# A nanobody against the thiamine biosynthesis protein ThiS

The nanobody in this example covers a surface of *Alteromonas* ThiS where β-strands lie beside an acidic helix. The strands offer backbone groups for hydrogen bonding, the helix offers negative charge, and nonpolar side chains nearby offer places to pack. All structures and binding outcomes described here are computed predictions, and none comes from an assay.

Target sequence: MALVVSGKPLNYRLLRGARYVERTMQITVNDKVTEVVEGLSLKQLIEDLSVDENGLALAVNQQVINRTLWPQHALHADDQVTLFTVVAGG

Starting nanobody: QVQLVESGGGLVQPGGRLRLSCAASGFTFNNYLMQWYRQSPGTERELVAAIRGGDGRTDYGDSVKGRFTISRDNAKTTVYLEMNSLKPEDTATYYCSALSIDGQYWGRGTQVTVSS

Predicted structure:
Amino acid sequence: MALVVSGKPLNYRLLRGARYVERTMQITVNDKVTEVVEGLSLKQLIEDLSVDENGLALAVNQQVINRTLWPQHALHADDQVTLFTVVAGG
Amino acid sequence: QVQLVESGGGLVQPGGRLRLSCAASGFTFNNYLMQWYRQSPGTERELVAAIRGGDGRTDYGDSVKGRFTISRDNAKTTVYLEMNSLKPEDTATYYCSALSIDGQYWGRGTQVTVSS
Repeated sequence: MALVVSGKPLNYRLLRGARYVERTMQITVNDKVTEVVEGLSLKQLIEDLSVDENGLALAVNQQVINRTLWPQHALHADDQVTLFTVVAGG
Repeated sequence: QVQLVESGGGLVQPGGRLRLSCAASGFTFNNYLMQWYRQSPGTERELVAAIRGGDGRTDYGDSVKGRFTISRDNAKTTVYLEMNSLKPEDTATYYCSALSIDGQYWGRGTQVTVSS
């Protein structure tokens, strides 16, 4: 049985052989509050936003995250994500 | 400027079917992640289904997998939720959402009630 976390009630109807209910959380993307699935990765976020990865740089909480880490970097509630497009020289 | 209007909610018996629609306007629909969320009184909002703007990939909440189908019609700027094998646990207000780099927008919701 899932416990109450951070004082918020959980949807415990999942627990007696019922199916698990995914929870969502709020993050900020370029200063705009955004509802996402808990544990969403940076790679999944980029795909959900339909942003071209070519020339894309990304920071979480003002720390640039290397592109090779995007598939494994799980976001947390209240993370501040900033997307930048870096124009590649010809 | 984005407007989202849900329809198709109602009262249905367990095992029944419903089809929800969300008509969207005021933007470039094809680039948005379209989503359905639901919320029952006293609970937090939960993701039901999503369909991406680019490749059209779909994702579903675990509680609705195999029973619900999300689809989109870009020419009509409309997203759908086909709901089959409905259970009392599916009773909730269902909200349409649109997400892109430009922001996240929400409809007013449509009520779905599954009761004997």

Residues are numbered sequentially along each chain, without an antibody numbering scheme. Of the nanobody's three binding loops, CDR1 and CDR2 face the target's helix at Glu47 and Asp48, while CDR3 reaches target Lys32, Thr34, Glu35, Leu49 and Leu83. The framework adds contacts along the target's strands.

Each variant is made by editing the parent, the best nanobody so far, beginning with the starting design. Its edits are carried forward only if predicted binding improves.

## Variant 1: Leu33Ser and Arg52Gly

Leu33Ser with Arg52Gly is predicted to weaken binding greatly. In the parent, CDR1 Leu33 rests against target Asp48, and CDR2 Arg52 forms salt bridges with target Glu47 and Asp48. The variant cannot be placed reliably, but its short, neutral residues probably lack the reach and charge to engage this helix.

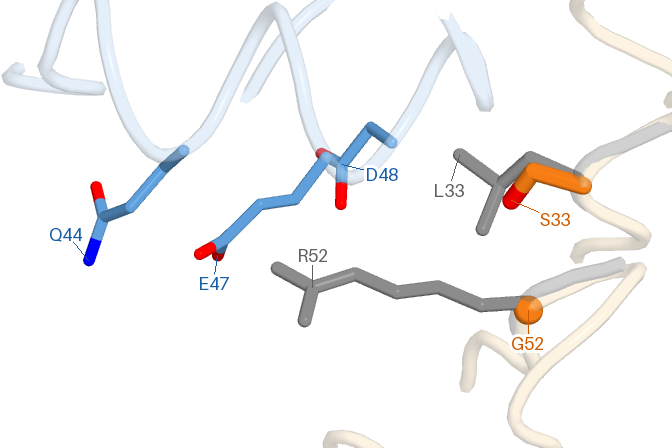
Arg52Gly and Leu33Ser on the parent's pose, with old side chains gray, new ones orange, and target Gln44, Glu47 and Asp48 blue. Here and below, any dashes link polar atoms that lie close in one sampled model; only those that persist from model to model count as bonds in the text.

## Variant 2: Arg57Val and Asp102Lys

With Arg57Val and Asp102Lys, predicted binding is sharply reduced. The parent's CDR2 Arg57 only grazes target Glu47, while CDR3 Asp102 hydrogen-bonds through its backbone to target Lys32. The new contacts are uncertain, although setting one lysine beside another may cause repulsion.

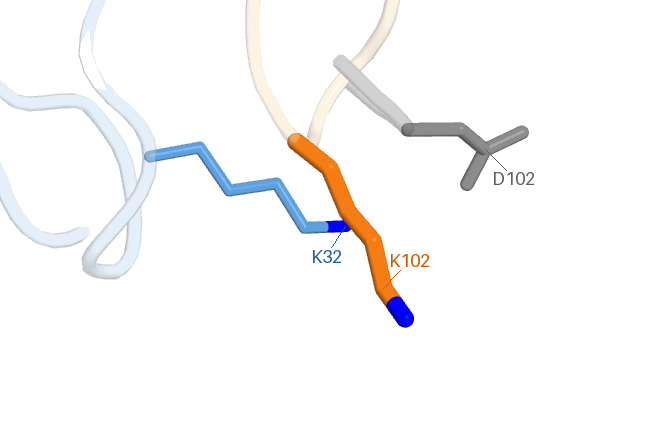
Asp102Lys on the parent's pose, beside target Lys32.

## Variant 3: Arg57Ala and Ser100Asp

The modelled interaction gets weaker with Arg57Ala and Ser100Asp. Binder Arg57 and CDR3 Ser100 originally make only glancing contact with target Glu47 and Leu49, respectively. No dependable pose emerges, but both edits make the nanobody more negative, which may be unfavorable near an acidic helix.

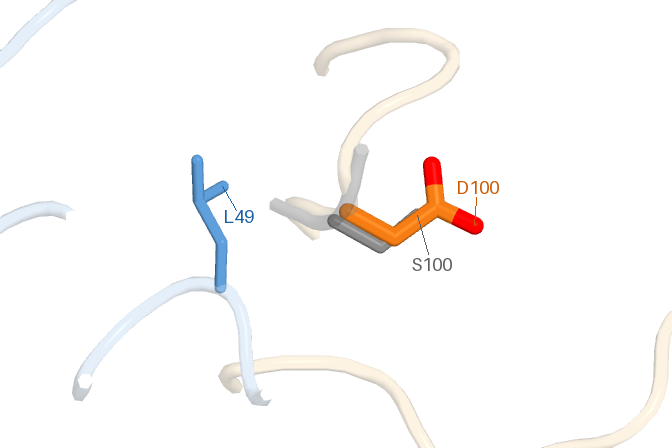
Ser100Asp beside target Leu49.

## Variant 4: Leu33Ile and Ser100Thr

The variant carrying Leu33Ile and Ser100Thr is expected to be a much weaker binder. The original residues lie against target Asp48 and at the edge of target Leu49, respectively. Both edits are conservative, adding a branch next to the backbone, and without a reliable structure the contacts do not explain so large a loss.

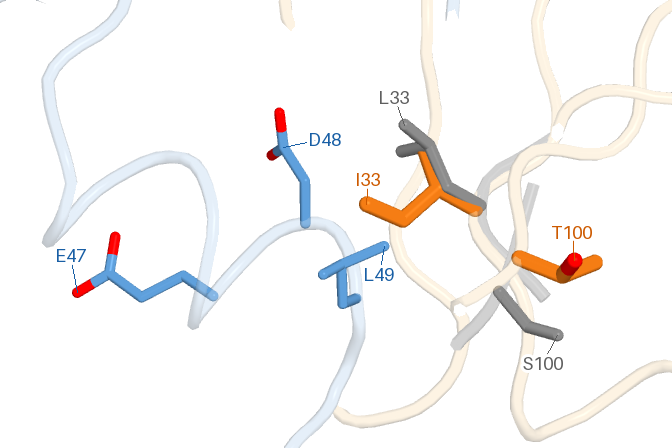
Leu33Ile and Ser100Thr on the parent's pose, with target Glu47, Asp48 and Leu49.

## Variant 5: Ile101Phe and Asp102Leu

Ile101Phe and Asp102Leu together greatly reduce predicted binding. In the parent's CDR3, Ile101 makes nonpolar contact with target Leu83, and Asp102 bonds to target Lys32. The variant's position is unresolved. An aromatic ring may fit poorly here, or the loop may need a polar residue beside the lysine.

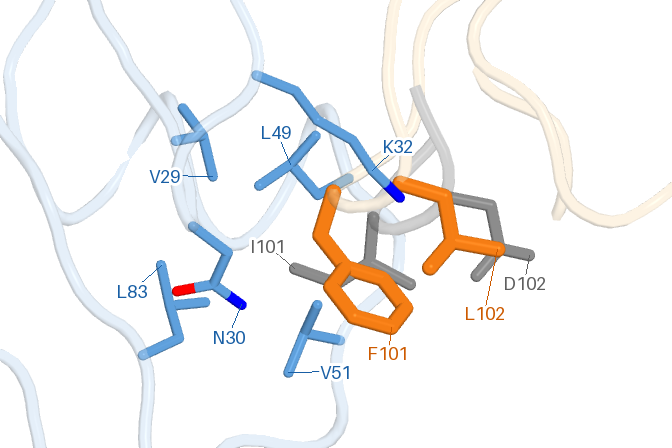
Ile101Phe and Asp102Leu on the parent's pose, near target Lys32, Val51 and Leu83.

## Variant 6: Asn31Met and Leu99His

Asn31Met with Leu99His is predicted to weaken binding severely. The parent's CDR1 Asn31 brushes target Leu49 and Ser50, whereas CDR3 Leu99 nestles against target Thr34 and Leu49. A polar ring may substitute poorly for that leucine, though no trustworthy pose shows this.

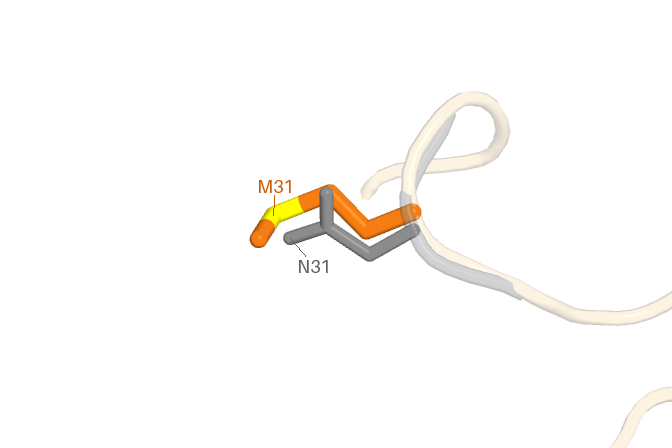
Asn31Met on the parent's pose, with no target residue near enough to draw.

## Variant 7: Arg52Asp and Gly53Ser

The modelled interaction gets far weaker with Arg52Asp and Gly53Ser. Binder Gly53 originally skims target Ser50, and Arg52 pairs with target Glu47 and Asp48. The new arrangement is uncertain, but reversing the charge would be expected to turn attraction into repulsion.

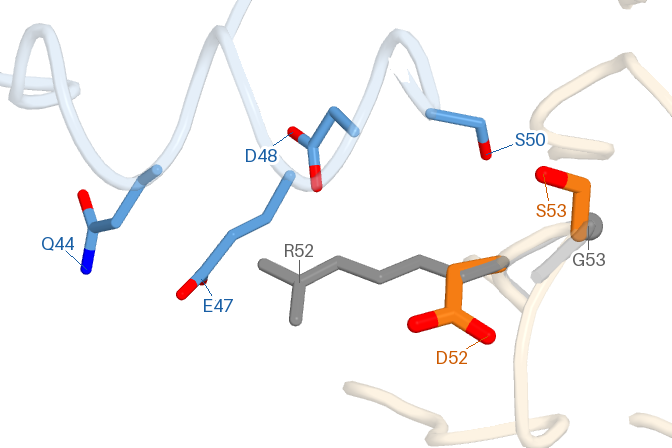
Arg52Asp and Gly53Ser on the parent's pose, near target Glu47, Asp48 and Ser50.

## Variant 8: Ser100Ile and Ile101Thr

Ser100Ile and Ile101Thr are expected to give a much weaker binder. They add bulk where CDR3 lightly touches target Leu49 and polarity where it meets target Leu83. The variant has no reliable placement, and shifting the isoleucine by one position may spoil the loop's nonpolar fit.

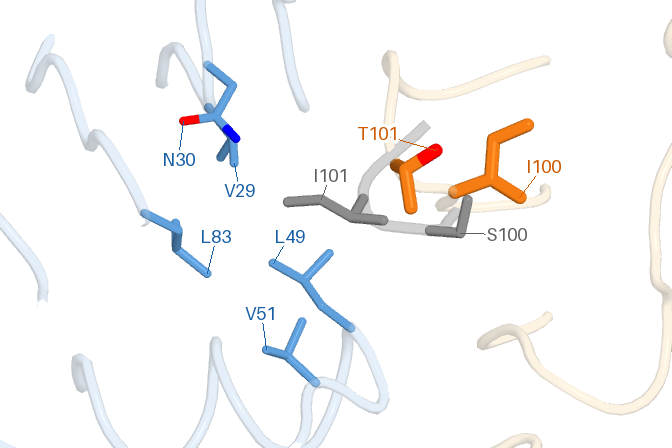
Ile101Thr and Ser100Ile on the parent's pose, near target Leu49, Val51 and Leu83.

## Variant 9: Gly54Glu and Asp102Pro

With Gly54Glu and Asp102Pro, predicted binding is greatly reduced. The parent's CDR2 Gly54 just reaches target Ser50, and its Asp102 backbone bonds to target Lys32. Removing glycine and introducing proline both restrict backbone shape, which could distort these loops, although the resulting contacts are unknown.

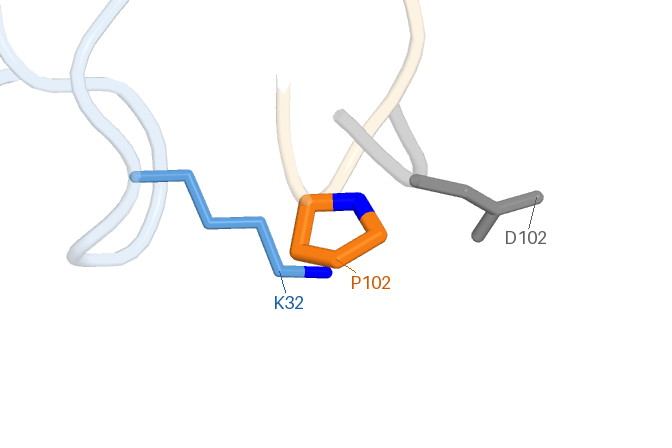
Asp102Pro on the parent's pose, beside target Lys32.

## Variant 10: Arg52Gln and Asp102Asn

Arg52Gln with Asp102Asn is predicted to weaken binding. Neutral amides replace the charges facing the target's helix and its Lys32, and the pose becomes uncertain. Glutamine can hydrogen-bond but cannot reproduce the salt bridges to target Glu47 and Asp48, so polarity alone may be insufficient.

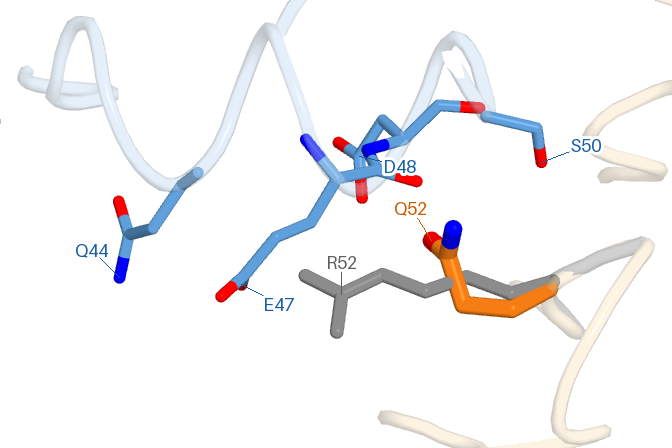
Arg52Gln on the parent's pose, near target Gln44, Glu47, Asp48 and Ser50.

## Variant 11: Ile101Asp and Gln104His

The modelled interaction gets much weaker with Ile101Asp and Gln104His. The parent's CDR3 Gln104 lies against target Thr34 and Glu35 and hydrogen-bonds to the latter's backbone. Histidine may miss that bond, and aspartate probably suits target Leu83 less well than isoleucine does. No reliable structure distinguishes these explanations.

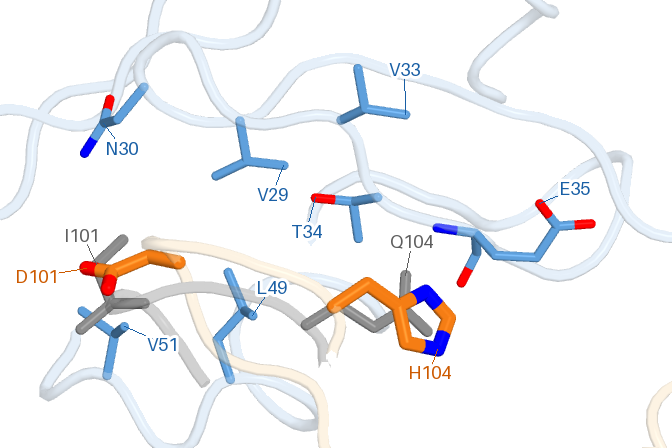
Ile101Asp and Gln104His on the parent's pose, near target Thr34, Glu35, Leu49 and Val51.

## Variant 12: Arg52Ala and Ser100Thr

Arg52Ala and Ser100Thr sharply reduce predicted binding. Alanine cannot form the parent's salt bridges to target Glu47 and Asp48, which is a plausible cause. The pose is unresolved, however, and the threonine introduced near target Leu49 may also contribute.

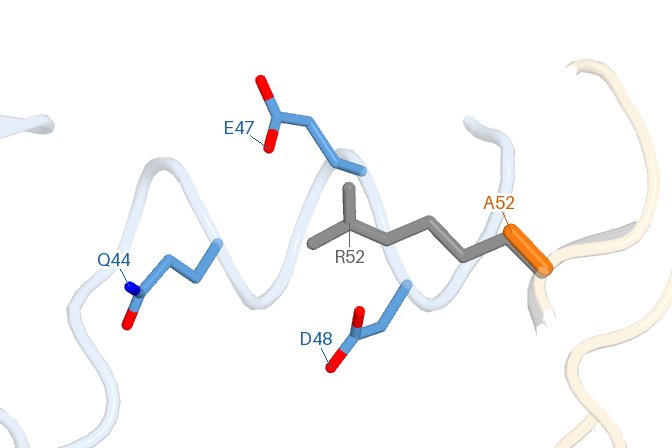
Arg52Ala on the parent's pose, near target Gln44, Glu47 and Asp48.

## Variant 13: Arg52Asn and Arg57Asp

A nanobody with Arg52Asn and Arg57Asp is expected to be a far weaker binder. CDR2 loses both its salt-bridging arginine and the one bordering target Glu47, and it gains an acid. The new contacts cannot be assigned, but a charge mismatch with the helix is likely.

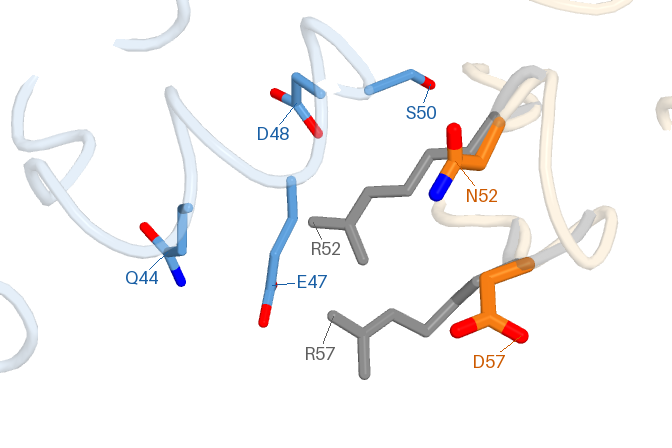
Arg52Asn and Arg57Asp on the parent's pose, near target Glu47 and Asp48.

## Variant 14: Arg52Ser and Gly103Glu

Arg52Ser with Gly103Glu is predicted to weaken binding greatly. Serine removes the charge that pairs with the target's helix, while glutamate replaces a CDR3 glycine at the fringe of target Lys32. No clear pose results, and any attraction to that lysine is apparently outweighed.

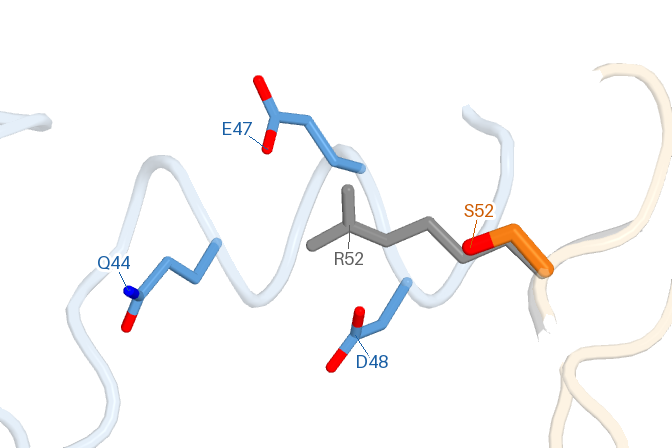
Arg52Ser on the parent's pose, near target Gln44, Glu47 and Asp48.

## Variant 15: Leu99Asn and Ser100Leu

With Leu99Asn and Ser100Leu, the modelled interaction gets far weaker. Asparagine probably gives up the nonpolar contact that binder Leu99 makes with target Thr34 and Leu49. The geometry is uncertain, but a leucine one position along does not appear to compensate.

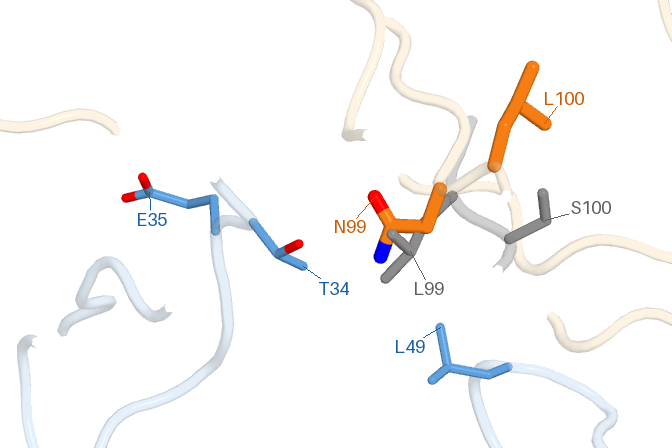
Leu99Asn and Ser100Leu on the parent's pose, with target Thr34, Glu35 and Leu49.

## Variant 16: Asn31His and Leu33Arg

Asn31His with Leu33Arg is predicted to strengthen binding, and this variant becomes the parent. Binder His31, like the asparagine before it, only brushes target Leu49 and Ser50. Binder Arg33 keeps leucine's contact with target Asp48 and adds a salt bridge to it, as a long side chain with a charged tip can.

That bridge is the likelier source of the gain, although neither edit is tested alone. There are also possible costs: Arg33 lies near the like charge of target Arg19, the pose shifts, and framework Tyr37 loses its hydrogen bond to the backbone of target Glu35.

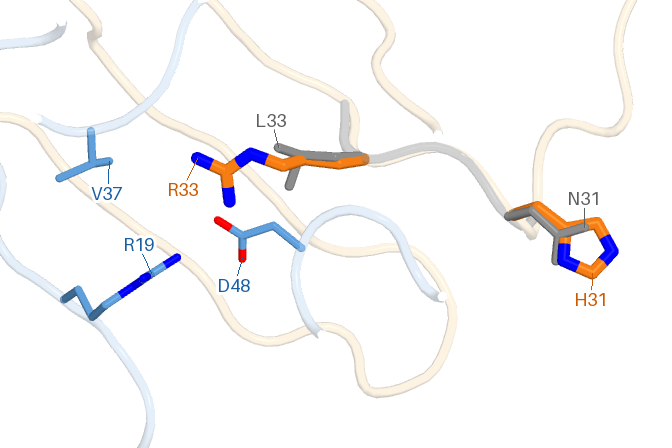
Leu33Arg and Asn31His, with the earlier binder laid onto the new pose, near target Arg19, Val37 and Asp48.

## Variant 17: His31Asn and Thr58Leu

With His31Asn and Thr58Leu, predicted binding is greatly improved, and both edits pass into the new parent. The restored binder Asn31 now hydrogen-bonds through its backbone to target Ser50. In CDR2, Leu58 retains threonine's backbone-to-backbone bond with target Arg19 and also settles against target Ala18. Framework Asp62 gains contact with target Glu22.

Nonpolar packing beside a backbone hydrogen bond may steady the pairing of the two chains, though the gain cannot be divided between the edits.

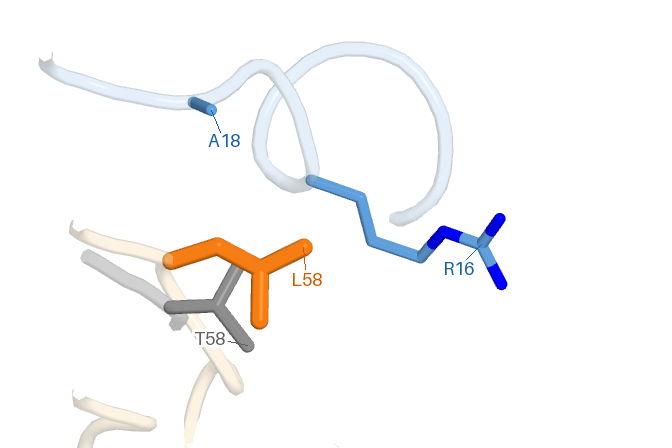
Thr58Leu beside target Arg16 and Ala18.

## Variant 18: Leu58Phe and Asp59Trp

Leu58Phe and Asp59Trp are expected to give a much weaker binder. In the parent, Leu58 meets target Ala18, while Asp59 lies against target Arg19 and Val21 and forms a salt bridge with the arginine. The variant cannot be positioned with confidence. Tryptophan cannot make that bridge, and two large rings may crowd the target's strand.

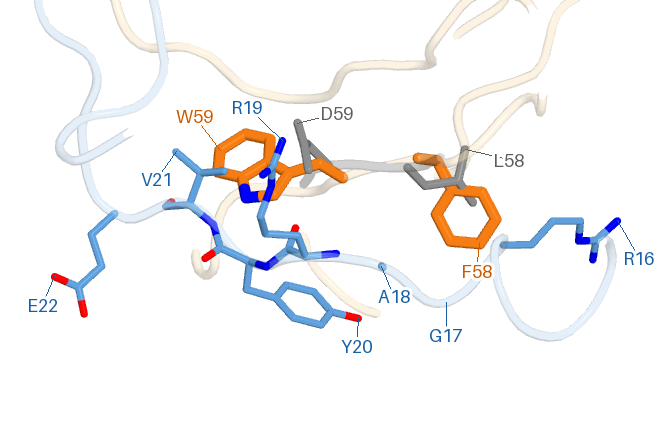
Asp59Trp and Leu58Phe on the parent's pose, along target Arg16 to Glu22.

## Variant 19: Leu58Thr and Ser100Thr

The modelled interaction gets far weaker with Leu58Thr and Ser100Thr. Binder Thr58 only grazes target Arg19, losing both the backbone bond and the contact with target Ala18. Binder Tyr60 also leaves Ala18, and binder Arg52 no longer lies snugly against target Asp48. In exchange, binder Arg57 gains contact with target Arg19, and binder Asp59 moves away from the like charge of target Asp48.

Binder Thr100 touches target Leu49 as lightly as serine does, so the contacts point to position 58. Every variant containing Ser100Thr is predicted to bind more weakly, however, so that edit may share responsibility.

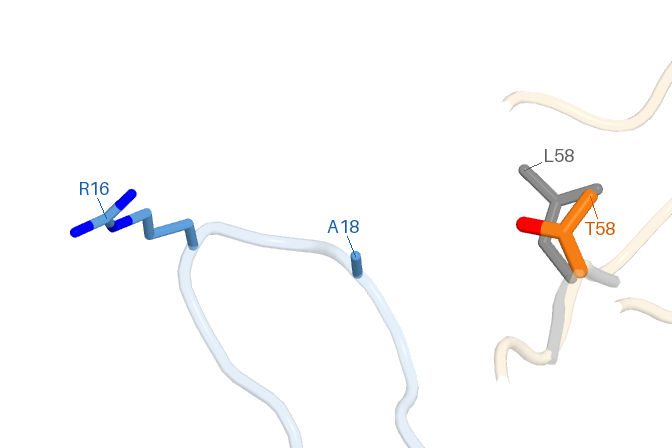
Leu58Thr beside target Arg16 and Ala18.

## The resulting design: Leu33Arg and Thr58Leu

The best design is variant 17, which is predicted to bind far more strongly than the starting nanobody and has a confidently modelled interface. Because position 31 returns to asparagine, its only net edits are Leu33Arg and Thr58Leu.

Final sequence: QVQLVESGGGLVQPGGRLRLSCAASGFTFNNYRMQWYRQSPGTERELVAAIRGGDGRLDYGDSVKGRFTISRDNAKTTVYLEMNSLKPEDTATYYCSALSIDGQYWGRGTQVTVSS

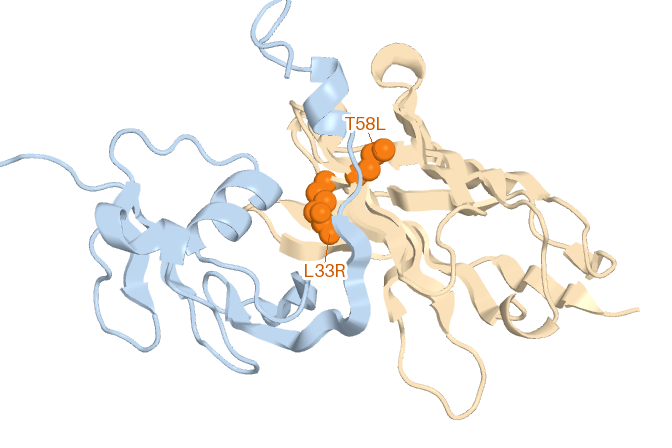
The final complex, with the target pale blue, the binder pale orange and side chains that differ from the start as orange spheres.

## What this surface of ThiS wants from a binder

Every variant changes two residues, so preferences at single positions remain inferences. At the helix, the predictions favor long, positive side chains: binder Arg52 pairs with target Glu47 and Asp48, and binder Arg33 also pairs with Asp48.

Along target Ala18 to Glu22, they favor backbone pairing through binder Leu58, Tyr60 and Asp62, supported by an aliphatic side chain at 58 and an acid at 59 facing target Arg19.

In CDR3, they favor aliphatic residues at 99, against target Thr34 and Leu49, and at 101, against target Val51 and Leu83. They also favor keeping the small Ser100, together with Asp102 and Gln104, which hydrogen-bond to target Lys32 and Glu35, respectively.

The predictions argue against replacing binder Arg52, adding negative charge near the helix, making positions 99 or 101 polar, and placing large rings at 58 and 59 together.